Q: What is the starting design, and how does it sit on its target?

A: The target is a carrier domain-containing protein from Bacteroidota; carrier domains typically shuttle chemical intermediates between enzymes on a flexible arm.

Target: MENFLEQMAEIMEVDSVKKEDAIQSFEAWDSLATLSIIALADEEYGVSLVNQEIIDSNTIEGLYNLIQSKK

The binder is an antibody Fv, a VH paired with a VL, numbered sequentially along each chain.

Starting design: VH: EVQLVESGAEVKKPGASVKVSCKASGYLSIRDLIHWVRQAPGQRLEWMGWIAPLLPLEKYSQKFQDRVTITRDTSASTAYMELSSLRSEDTAIYYCARQRLSVSRSGSSLFTYALDYWGQGTLVTVSS VL: QSALTQPASVSGSPGQSITISCTGTSSDIGGYDYVSWFQQHPGKAPKLMLYDVSKRPSGVSSRFSGSKSGNTASLTISGLQAEDEADYYCSSGIRRKPIVFGGGTKLTVL

A model of the two together, with the target as the first chain:
């Protein structure tokens, strides 16, 4: 979890994120952020994501739980 | 290994449009981007935009966004760049190039932004 | 498009080492490790020689090395050979900005 929060903070271009943060609330949320999340999930966690799954996760914690459930 | 093969050279008149294709052979990943970069005679490389060939994601250079359209045909593993309202200044070699968005295991950056495979280039000549 | 600054030309003799500089700002080269170097022979497409400042793609000679200090990245070619005569471009990618290229450096092997 802590490593994932650091990776998401880098993707969203902020100093830190909280697990409760809404994914779509970040200023950096765009097509590059989406692609970066897909790349991170694939390479670091071995999990394939599509855009709609990321949106439906709602929060940083929701996204993490989705990734863990697909492992 | 990926190979990028571009369409042949084109001669166009001012005001016309040109559409250059870039067919990928070999493995493309959901994390891959195809960039378009041009080089006028004796000039530096100039980025035009990118498209994700397997996702509905693209980005355009602000300079070109009003005249360029980048599209894809996923079933043909092909990206396209169309430039409209051509001027003599658009005479250049147009390259496609692949970027694999990869997580860096070392260094200060999470991702790699390398253009590792390039097409052979398509000469577009705009003359009256 | 902002540009990265490179010397217009450099030269060296076979067997020597040469260094090509690429200077940007704290918001690109100084702040991030997204520096690439490309070799371009006349009439050919650019070839990636280095990425992430110092990493070599498979098939690139260990004579090519890279480094960064402050806002300046450097490409060093050791054991200079005639086939190294080409144009060399640096680039820097920044997450939300377009890829920016240097103006290029012509390397002549005398």
């Amino acid at each position: 979890m802590e490593n994932f929060l650091e990776q998401m903070a880098e993707i969203m271009e902020v100093d830190s994120v909280k697990k409760e943060d809404a994914i779509q609330s970040f200023e950096a949320w765009d097509s590059l952020a989406t692609l970066s999340i897909i790349a991170l999930a694939d390479e670091e966690y071995g999990v394939s994501l599509v855009n709609q799954e990321i949106i439906d996760s709602n929060t940083i914690e929701g996204l993490y739980n989705l990734i863990q459930s697909k492992k | 290994e990926v190979q990028l093969v571009e369409s042949g050279a084109e001669v166009k008149k001012p005001g016309a449009s040109v559409k250059v294709s870039c067919k990928a052979s070999g493995y493309l990943s959901i994390r891959d981007l195809i960039h378009w970069v041009r080089q006028a005679p004796g000039q530096r490389l100039e980025w035009m935009g990118w498209i994700a060939p397997l996702l509905p994601l693209e980005k355009y250079s602000q300079k070109f966004q009003d005249r360029v359209t980048i599209t894809r045909d996923t079933s043909a593993s092909t990206a396209y760049m169309e430039l409209s309202s051509l001027r003599s200044e658009d005479t250049a070699i147009y390259y496609c190039a692949r970027q694999r968005l990869s997580v860096s295991r070392s260094g200060s950056s999470l991702f790699t932004y390398a253009l590792d495979y390039w097409g052979q280039g398509t000469l577009v000549t705009v003359s009256s | 498009q902002s540009a990265l600054t490179q010397p217009a030309s450099v030269s060296g003799s076979p067997g020597q080492s040469i260094t090509i500089s690429c200077t940007g700002t704290s918001s690109d080269i100084g702040g991030y490790d997204y520096v690439s170097w490309f070799q371009q022979h006349p009439g050919k497409a650019p070839k990636l020689m280095l990425y992430d400042v110092s990493k070599r793609p498979s098939g690139v000679s260990s004579r090519f090395s890279g480094s960064k200090s402050g806002n300046t990245a450097s490409l060093t070619i050791s054991g200079l050979q005639a086939e190294d005569e080409a144009d060399y471009y640096c680039s820097s990618g920044i997450r939300r900005k377009p890829i920016v290229f240097g103006g290029g450096t012509k390397l002549t092997v005398l």

These structures and binding outcomes are all computed, and nothing here has been measured. In the model, VH covers most of a surface made of helices, greasy in the middle and acidic around it. VH Leu33, Leu57 and Leu101 pack on the target's Leu35, while VH Leu110 and Phe111 reach its Ile11. VH Arg31 forms salt bridges with the target's Asp42 and Glu43, and VH Arg105 with its Glu44. From VL, Arg95 pairs with the target's Glu13 and Arg96 with its Asp30. The incumbent, meaning the running best, is this design to begin with.

Q: In a hypothetical where the incumbent acquires VH L33F and VL K97F, which direction does binding move? Leu33, in CDR-H1, packs on the target's Leu35; Lys97, in CDR-L3, has no steady target contact.

A: Upward, most likely: the mutant is predicted to be better, and both mutations carry forward. Phe33 still packs on Leu35, and Phe97 has no steady contact. Some packing by neighbouring VH residues is even lost, so the contacts don't explain the gain. Phe33's larger greasy surface may help, but the two mutations are not separated.

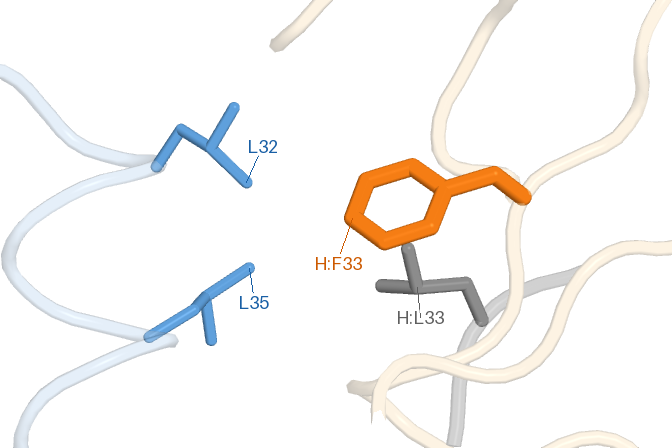
Close-up of VH L33F with the target's Leu32 and Leu35; the old side chain is gray, the new one orange and the target's residues blue. Here and below, any dashes link polar atoms that lie close in one sampled model; the text goes by what most predictions agree on, which may be fewer bonds.

Q: Tag the VH L101Y, VL R96P mutant: better, worse or tie? Leu101, in CDR-H3, packs on the target's Leu35. Arg96, in CDR-L3, packs on Glu13 and Leu32, forms salt bridges with Glu13 and Asp30, and hydrogen-bonds to the backbone of Ala28.

A: Worse, and by a large predicted margin, so the incumbent stays. The model finds no reliable placement for this mutant, so its new contacts can't be read. A likely factor is that proline has no charge to offer the target's acids, though L101Y may share the blame.

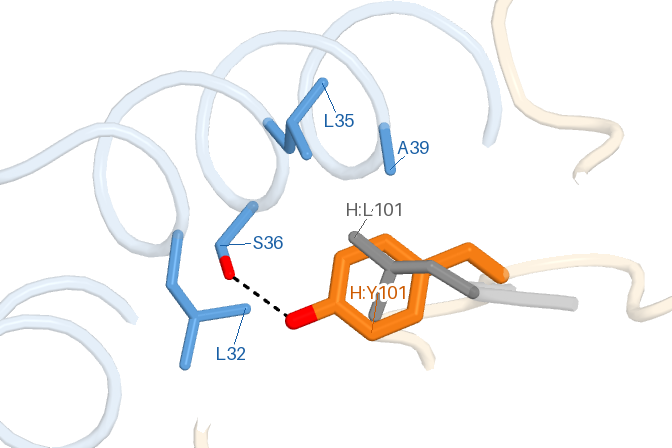
Close-up of VH L101Y with the target's Leu32, Leu35, Ser36 and Ala39.

Q: Does a mutant with VH R31K, L57K, S109T and L110V leave binding intact, or change it? Arg31 packs on the target's Ala39 and salt-bridges Asp42 and Glu43. Leu57, in CDR-H2, packs on Ser31 and Leu32. In CDR-H3, Ser109 only grazes Glu10, while Leu110 packs on Gln7, Glu10 and Ile11, with a backbone hydrogen bond to Glu10.

A: It changes it, for the worse, by prediction; the incumbent stays. Lys31 keeps all of Arg31's contacts, and Thr109 still grazes Glu10. Lys57 trades its packing for a salt bridge with Asp30, and Val110 loses Ile11. Lost greasy contact at 57 and 110 is the likelier cause, though the four mutations come together.

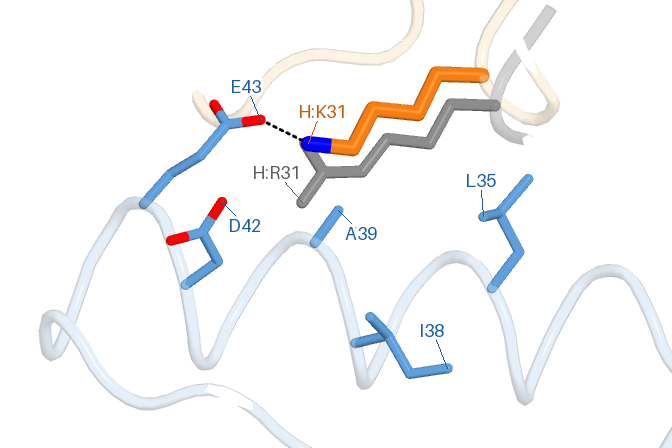
Close-up of VH R31K with the target's Leu35, Ile38, Ala39, Asp42 and Glu43.

Q: Is the VH S102H, V103H mutant predicted to bind the target more tightly than the incumbent? Both residues are in CDR-H3. Ser102 grazes the target's Glu43; Val103 packs on Glu43 and makes a backbone hydrogen bond to it.

A: No; binding is predicted to be weaker, and the incumbent stays. Yet the contacts look richer: His102 packs on Glu43, while His103 hydrogen-bonds to Gln7 and Glu44, packs on Leu40 and keeps the backbone bond. The contacts therefore don't explain the loss, and added contacts alone are no guarantee of a better design.

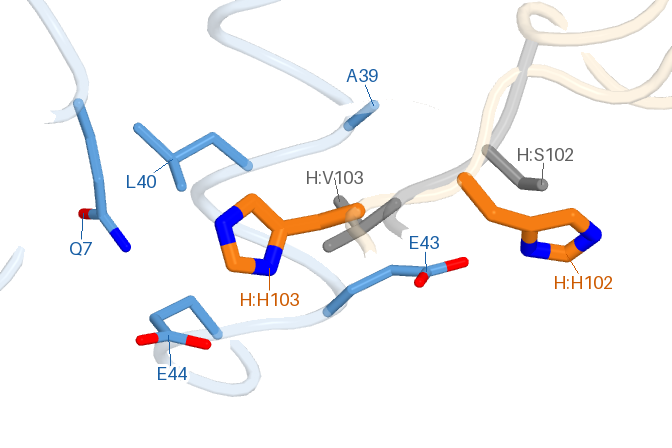
Close-up of VH S102H and V103H with the target's Gln7, Ala39, Leu40, Glu43 and Glu44.

Q: What is the net effect on binding when the incumbent takes VH F33Y and L101I? Phe33 and Leu101 both pack on the target's Leu35.

A: A net loss in predicted binding, so neither mutation is kept. Tyr33 still packs on Leu35, and Ile101 packs on both Leu35 and Ala39. Elsewhere VH Lys59 even gains a salt bridge with Asp30. Nothing in the contacts accounts for the drop; tyrosine's added polarity against a greasy patch is one possibility.

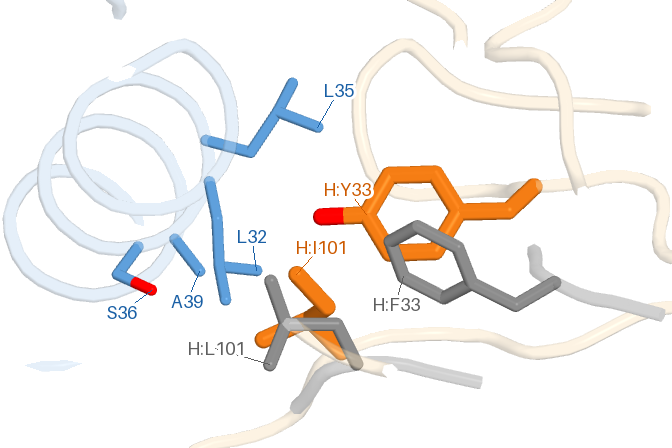
Close-up of VH F33Y and L101I with the target's Leu32, Leu35, Ser36 and Ala39.

Q: If we introduce VH L57V, S109L, L110H and F111A, should we expect the binder to improve? Leu57 packs on the target's Ser31 and Leu32, and Ser109 grazes Glu10. Leu110 packs on Gln7, Glu10 and Ile11 and has its backbone bond to Glu10. Phe111, in CDR-H3, packs on Ile11 and Ser36.

A: No, expect a steep decline, according to the prediction; the incumbent stays. No trustworthy pose emerges, so the new contacts are unknown. F111A removes a large aromatic side chain and L110H swaps a greasy one for a polar one, which plausibly weakens the core, but no single mutation can be blamed.

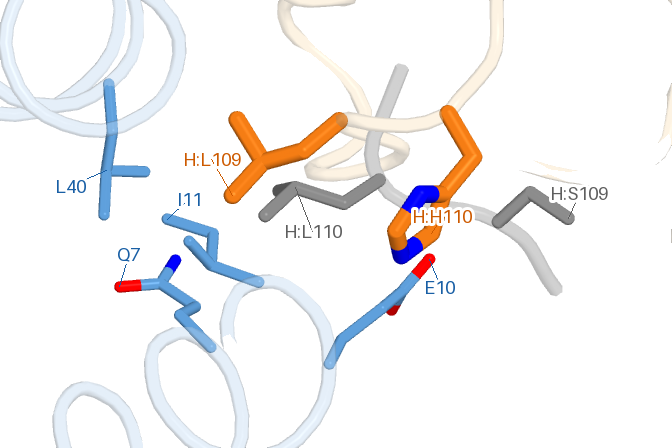
Close-up of VH S109L and L110H, laid onto the earlier design's pose, with the target's Gln7, Glu10, Ile11 and Leu40.

Q: Suppose the incumbent acquires VH Y113F and VL R95K; which way does binding move? Tyr113, in CDR-H3, has no steady target contact. Arg95, in CDR-L3, packs on the target's Glu13.

A: Upward, most likely: this mutant is predicted to be better and becomes the incumbent, with both mutations kept. Lys95 now forms a salt bridge with Glu13, a natural match of opposite charges. Phe113 still makes no steady contact. Nearby, VH Phe33 also packs on Leu32, and VH Ser102 hydrogen-bonds to Glu43. How the credit divides is unknown.

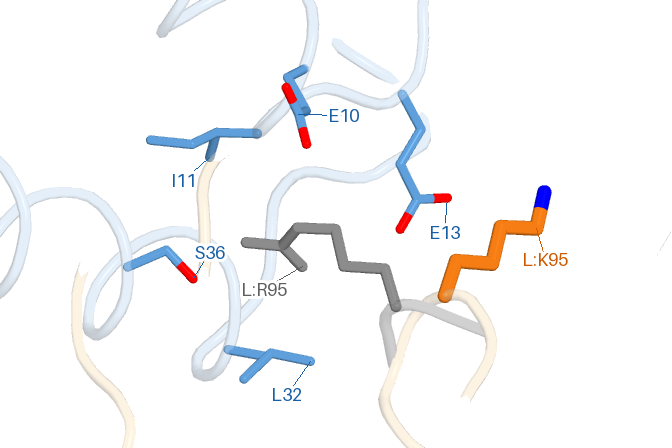
Close-up of VL R95K with the target's Glu10, Ile11, Glu13, Leu32 and Ser36.

Q: Better, worse or tie for the VH S109N, VL G93R mutant? Ser109 grazes the target's Glu10, and Gly93, in CDR-L3, has no steady target contact.

A: Worse, by prediction, and the incumbent stays. Asn109 still only grazes Glu10, and Arg93 does no more than brush Glu13. VL Phe97 does gain packing on Leu32, so the contacts leave the decline unexplained.

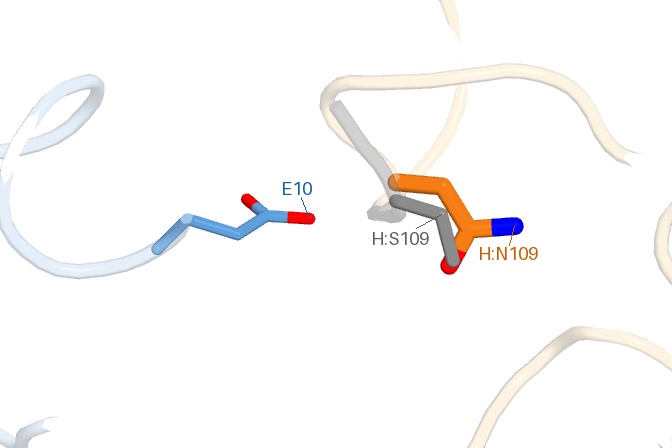
Close-up of VH S109N with the target's Glu10.

Q: Is binding left intact or changed by VH R31K, P53I and S102R with VL R96G? Arg31 packs on the target's Leu35 and Ala39 and salt-bridges Asp42 and Glu43. Pro53, in CDR-H2, has no steady contact, and Ser102 hydrogen-bonds to Glu43. VL Arg96 packs on Glu13 and Leu32 and salt-bridges Glu13 and Asp30.

A: Changed, for the worse, with a large predicted drop; the incumbent stays. Lys31 keeps its salt bridges but loses Leu35. Arg102 packs on Glu43 without the hydrogen bond, and Ile53 stays idle. Gly96 merely brushes Leu32. Losing the charge at VL 96 is a likely contributor, though not an isolated one.

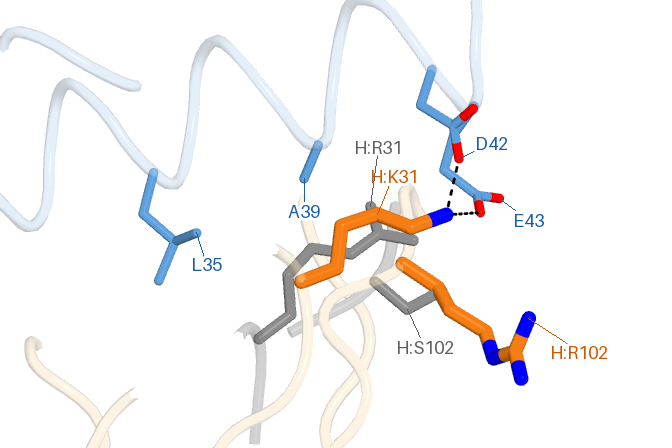
Close-up of VH R31K and S102R with the target's Leu35, Ala39, Asp42 and Glu43.

Q: With VH R31L and L110R, is the mutant predicted to bind more tightly than the incumbent? Arg31 packs on the target's Leu35 and Ala39 and salt-bridges Asp42 and Glu43. Leu110 packs on Gln7, Glu10 and Ile11, with a backbone hydrogen bond to Glu10.

A: No; predicted binding is far weaker, and the incumbent stays. Leu31 packs only on Ala39, so two salt bridges vanish. Arg110 gains one with Glu6 and packs on Glu10, but gives up Gln7, Ile11 and the backbone bond. Probably the new charge pair doesn't repay what the two positions lose together.

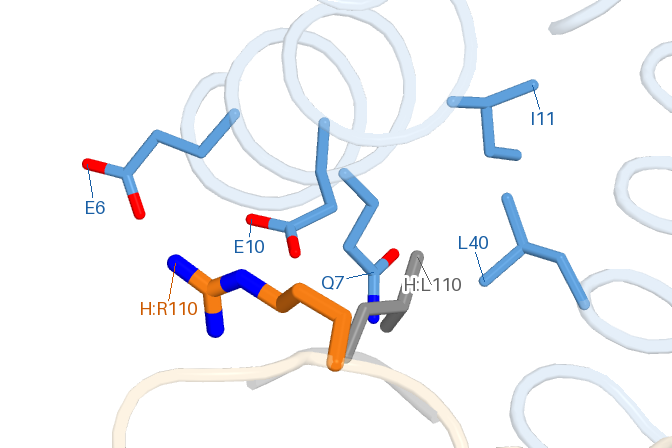
Close-up of VH L110R with the target's Glu6, Gln7, Glu10, Ile11 and Leu40.

Q: What is the net effect of VH L57N and S109F? Leu57 packs on the target's Ser31 and Leu32, while Ser109 grazes Glu10.

A: A large net loss in predicted binding; the incumbent stays. Asn57 hydrogen-bonds to Ser31 and packs on it, but no longer packs on Leu32. Phe109 only grazes Glu10, despite its size. Replacing a greasy side chain with a polar one beside Leu32 is a plausible cause, with S109F possibly adding to it.

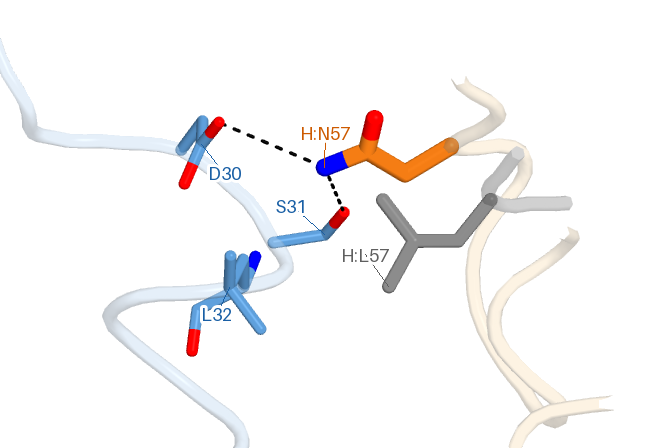
Close-up of VH L57N with the target's Asp30, Ser31 and Leu32.

Q: Should we expect improvement from VH I30V, L101I and F111I with VL R96M? Ile30, in CDR-H1, packs on the target's Leu35; Leu101 packs on Leu35 and Ala39; Phe111 packs on Ile11 and Ser36. VL Arg96 packs on Glu13 and Leu32 and salt-bridges Glu13 and Asp30.

A: No, expect a sharp decline, on the model's estimate; the incumbent stays. The predicted pose is too uncertain to read contacts from. Methionine is uncharged and can't replace arginine's salt bridges, which may matter here, but the three VH mutations are not ruled out.

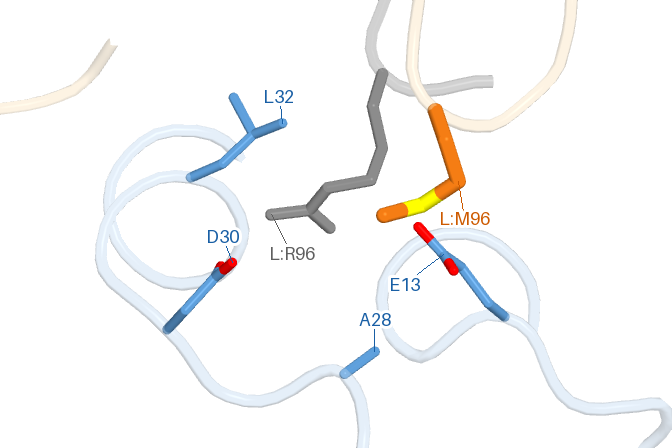
Close-up of VL R96M, laid onto the earlier design's pose, with the target's Glu13, Ala28, Asp30 and Leu32.

Q: Imagine the incumbent with VH L57F and S108H; where does binding go? Leu57 packs on the target's Ser31 and Leu32, and Ser108, in CDR-H3, grazes Glu10.

A: Downward, most likely: the mutant is predicted to be worse, and the incumbent stays. Phe57 keeps Leu32 but loses Ser31, and His108 still just grazes Glu10. The larger ring may suit this spot less well than leucine, although S108H is not excluded.

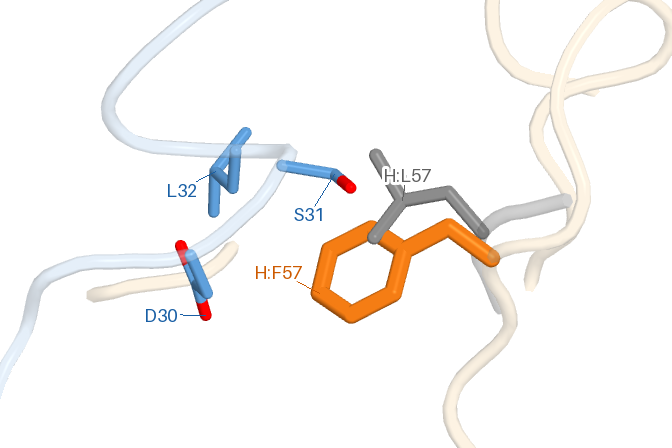
Close-up of VH L57F with the target's Asp30, Ser31 and Leu32.

Q: How would you tag VH S104K, S109N and F111Y with VL I99M: better, worse or tie? Ser104, in CDR-H3, and VL Ile99, in CDR-L3, have no steady target contact. Ser109 grazes the target's Glu10, and Phe111 packs on Ile11 and Ser36.

A: Better, by prediction, and all four mutations carry forward. Lys104 packs on Glu43 and Glu44, where its positive charge suits the acids. Tyr111 gives up Ile11 but adds a hydrogen bond to Ser36. VH Arg105 gains a salt bridge with Glu10. Asn109 and Met99 make no steady contact, and the shares of the four are unknown.

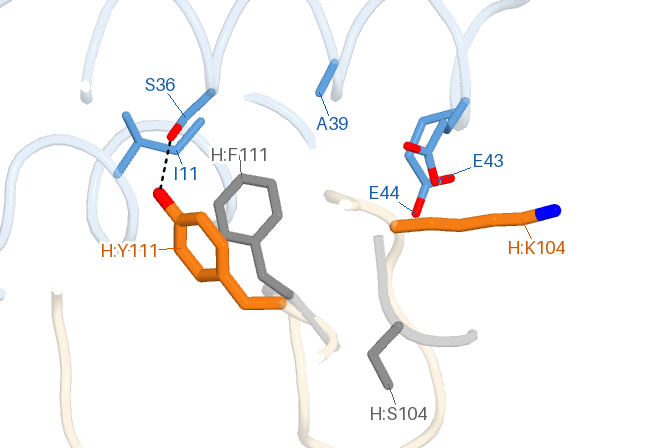
Close-up of VH S104K and F111Y with the target's Ile11, Ser36, Ala39, Glu43 and Glu44.

Q: Do VH S102G and Y111F leave binding intact, or change it? Ser102 hydrogen-bonds to the target's Glu43; Tyr111 hydrogen-bonds to Ser36 and packs on it.

A: They change it, much for the worse, in the prediction, so the incumbent stays. Gly102 only grazes Glu43, and Phe111 packs on Ser36 without the hydrogen bond. The loss of two polar contacts is a reasonable explanation, though the mutant can't say which counts more.

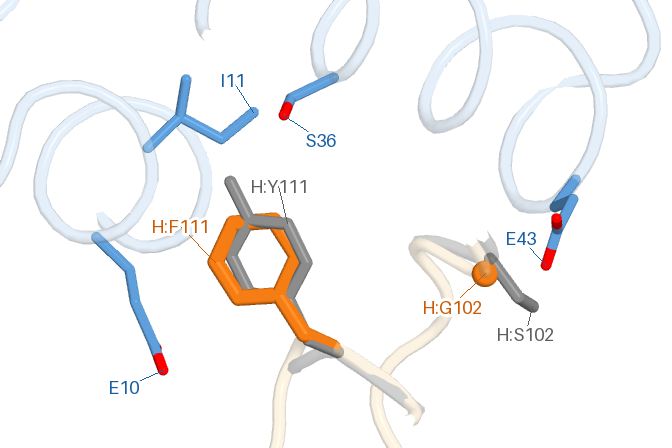
Close-up of VH S102G and Y111F with the target's Glu10, Ile11, Ser36 and Glu43.

Q: Is the mutant with VH E58T, R105K and Y111F and VL R96G predicted to bind more tightly than the incumbent? Glu58, in CDR-H2, has no steady contact. Arg105 salt-bridges the target's Glu10 and makes a backbone hydrogen bond to Glu44. Tyr111 packs on and hydrogen-bonds to Ser36. VL Arg96 packs on Glu13 and Leu32 and salt-bridges Glu13 and Asp30.

A: No; binding is predicted to be far weaker, and the incumbent stays. Lys105 has no steady contact, and Thr58 has none either. Phe111 regains Ile11 but loses the hydrogen bond, while Gly96 just brushes Leu32. Several charged contacts disappear at once, which probably matters, though no single mutation can be blamed.

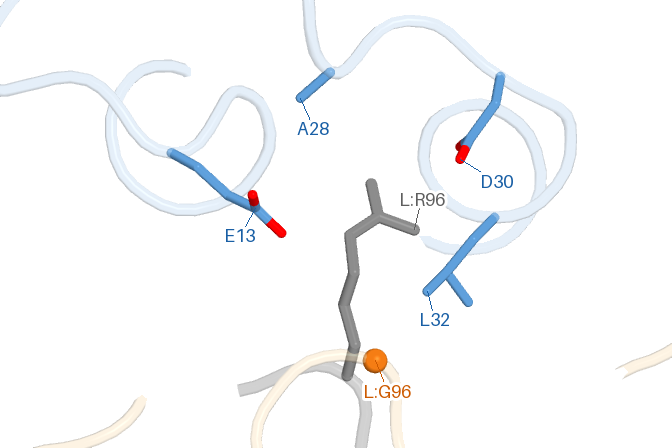
Close-up of VL R96G with the target's Glu13, Ala28, Asp30 and Leu32.

Q: What is the net effect on binding of VH R31L and L57V? Arg31 packs on the target's Ala39 and salt-bridges Asp42 and Glu43; Leu57 packs on Ser31 and Leu32.

A: A large net loss in predicted binding; the incumbent stays. Leu31 packs on Ile38 and Ala39 but has no charge for the acids, and the smaller Val57 keeps only Ser31. VH Lys104 also loses its packing on Glu43 and Glu44, and VH Arg105 its salt bridge with Glu10. The missing charge at 31 is a likely part of the cause.

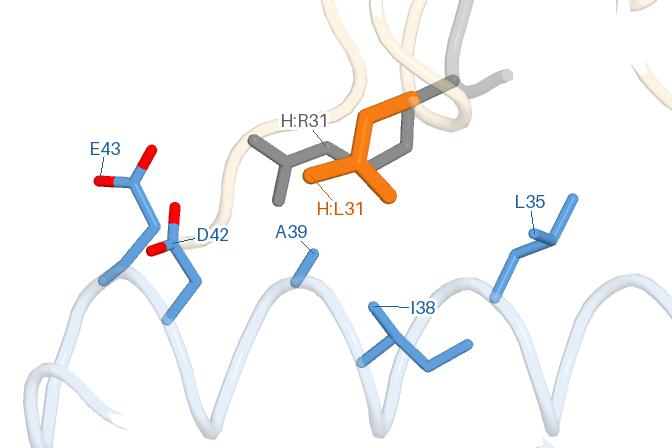
Close-up of VH R31L with the target's Leu35, Ile38, Ala39, Asp42 and Glu43.

Q: Which design ends as the overall best?

A: The incumbent that carries VH L33F, S104K, S109N, F111Y and Y113F with VL R95K, K97F and I99M. It is predicted to be far better than the starting design, with a confidently modelled interface.

Final design: VH: EVQLVESGAEVKKPGASVKVSCKASGYLSIRDFIHWVRQAPGQRLEWMGWIAPLLPLEKYSQKFQDRVTITRDTSASTAYMELSSLRSEDTAIYYCARQRLSVKRSGSNLYTFALDYWGQGTLVTVSS VL: QSALTQPASVSGSPGQSITISCTGTSSDIGGYDYVSWFQQHPGKAPKLMLYDVSKRPSGVSSRFSGSKSGNTASLTISGLQAEDEADYYCSSGIKRFPMVFGGGTKLTVL

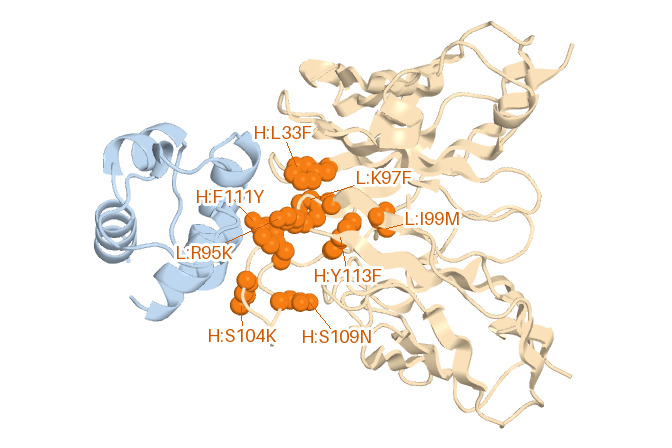
The whole final complex, with the target pale blue, the binder pale orange and the side chains that differ from the start shown as orange spheres.

Q: What does this target want from a binder?

A: The predictions favor a greasy centre ringed by positive charge. At the centre, VH 57, 101 and 110 favor leucine: every replacement tried there belongs to a losing mutant, though always alongside other mutations. VH 33 favors phenylalanine, with tyrosine appearing only in a loss. VH 111 favors an aromatic side chain, and tyrosine, which can also hydrogen-bond to the target's Ser36, looks best in the final setting.

Around the centre, the target's acids call for basic side chains. VL 96 favors arginine most consistently, since proline, glycine and methionine all appear in steep losses. VH 31 seems to need a positive charge: leucine loses the salt bridges to Asp42 and Glu43, while lysine keeps them but is never tested alone. Lysine at VL 95 and VH 104 and arginine at VH 105 fit the same pattern. VH 102 favors a small serine that can hydrogen-bond to Glu43.

What to avoid is stripping charge from the rim, or putting polar or charged groups in the greasy centre for the sake of one new contact. VH 109 calls for caution: asparagine there appears in both a losing and a winning mutant, so its own effect stays unresolved.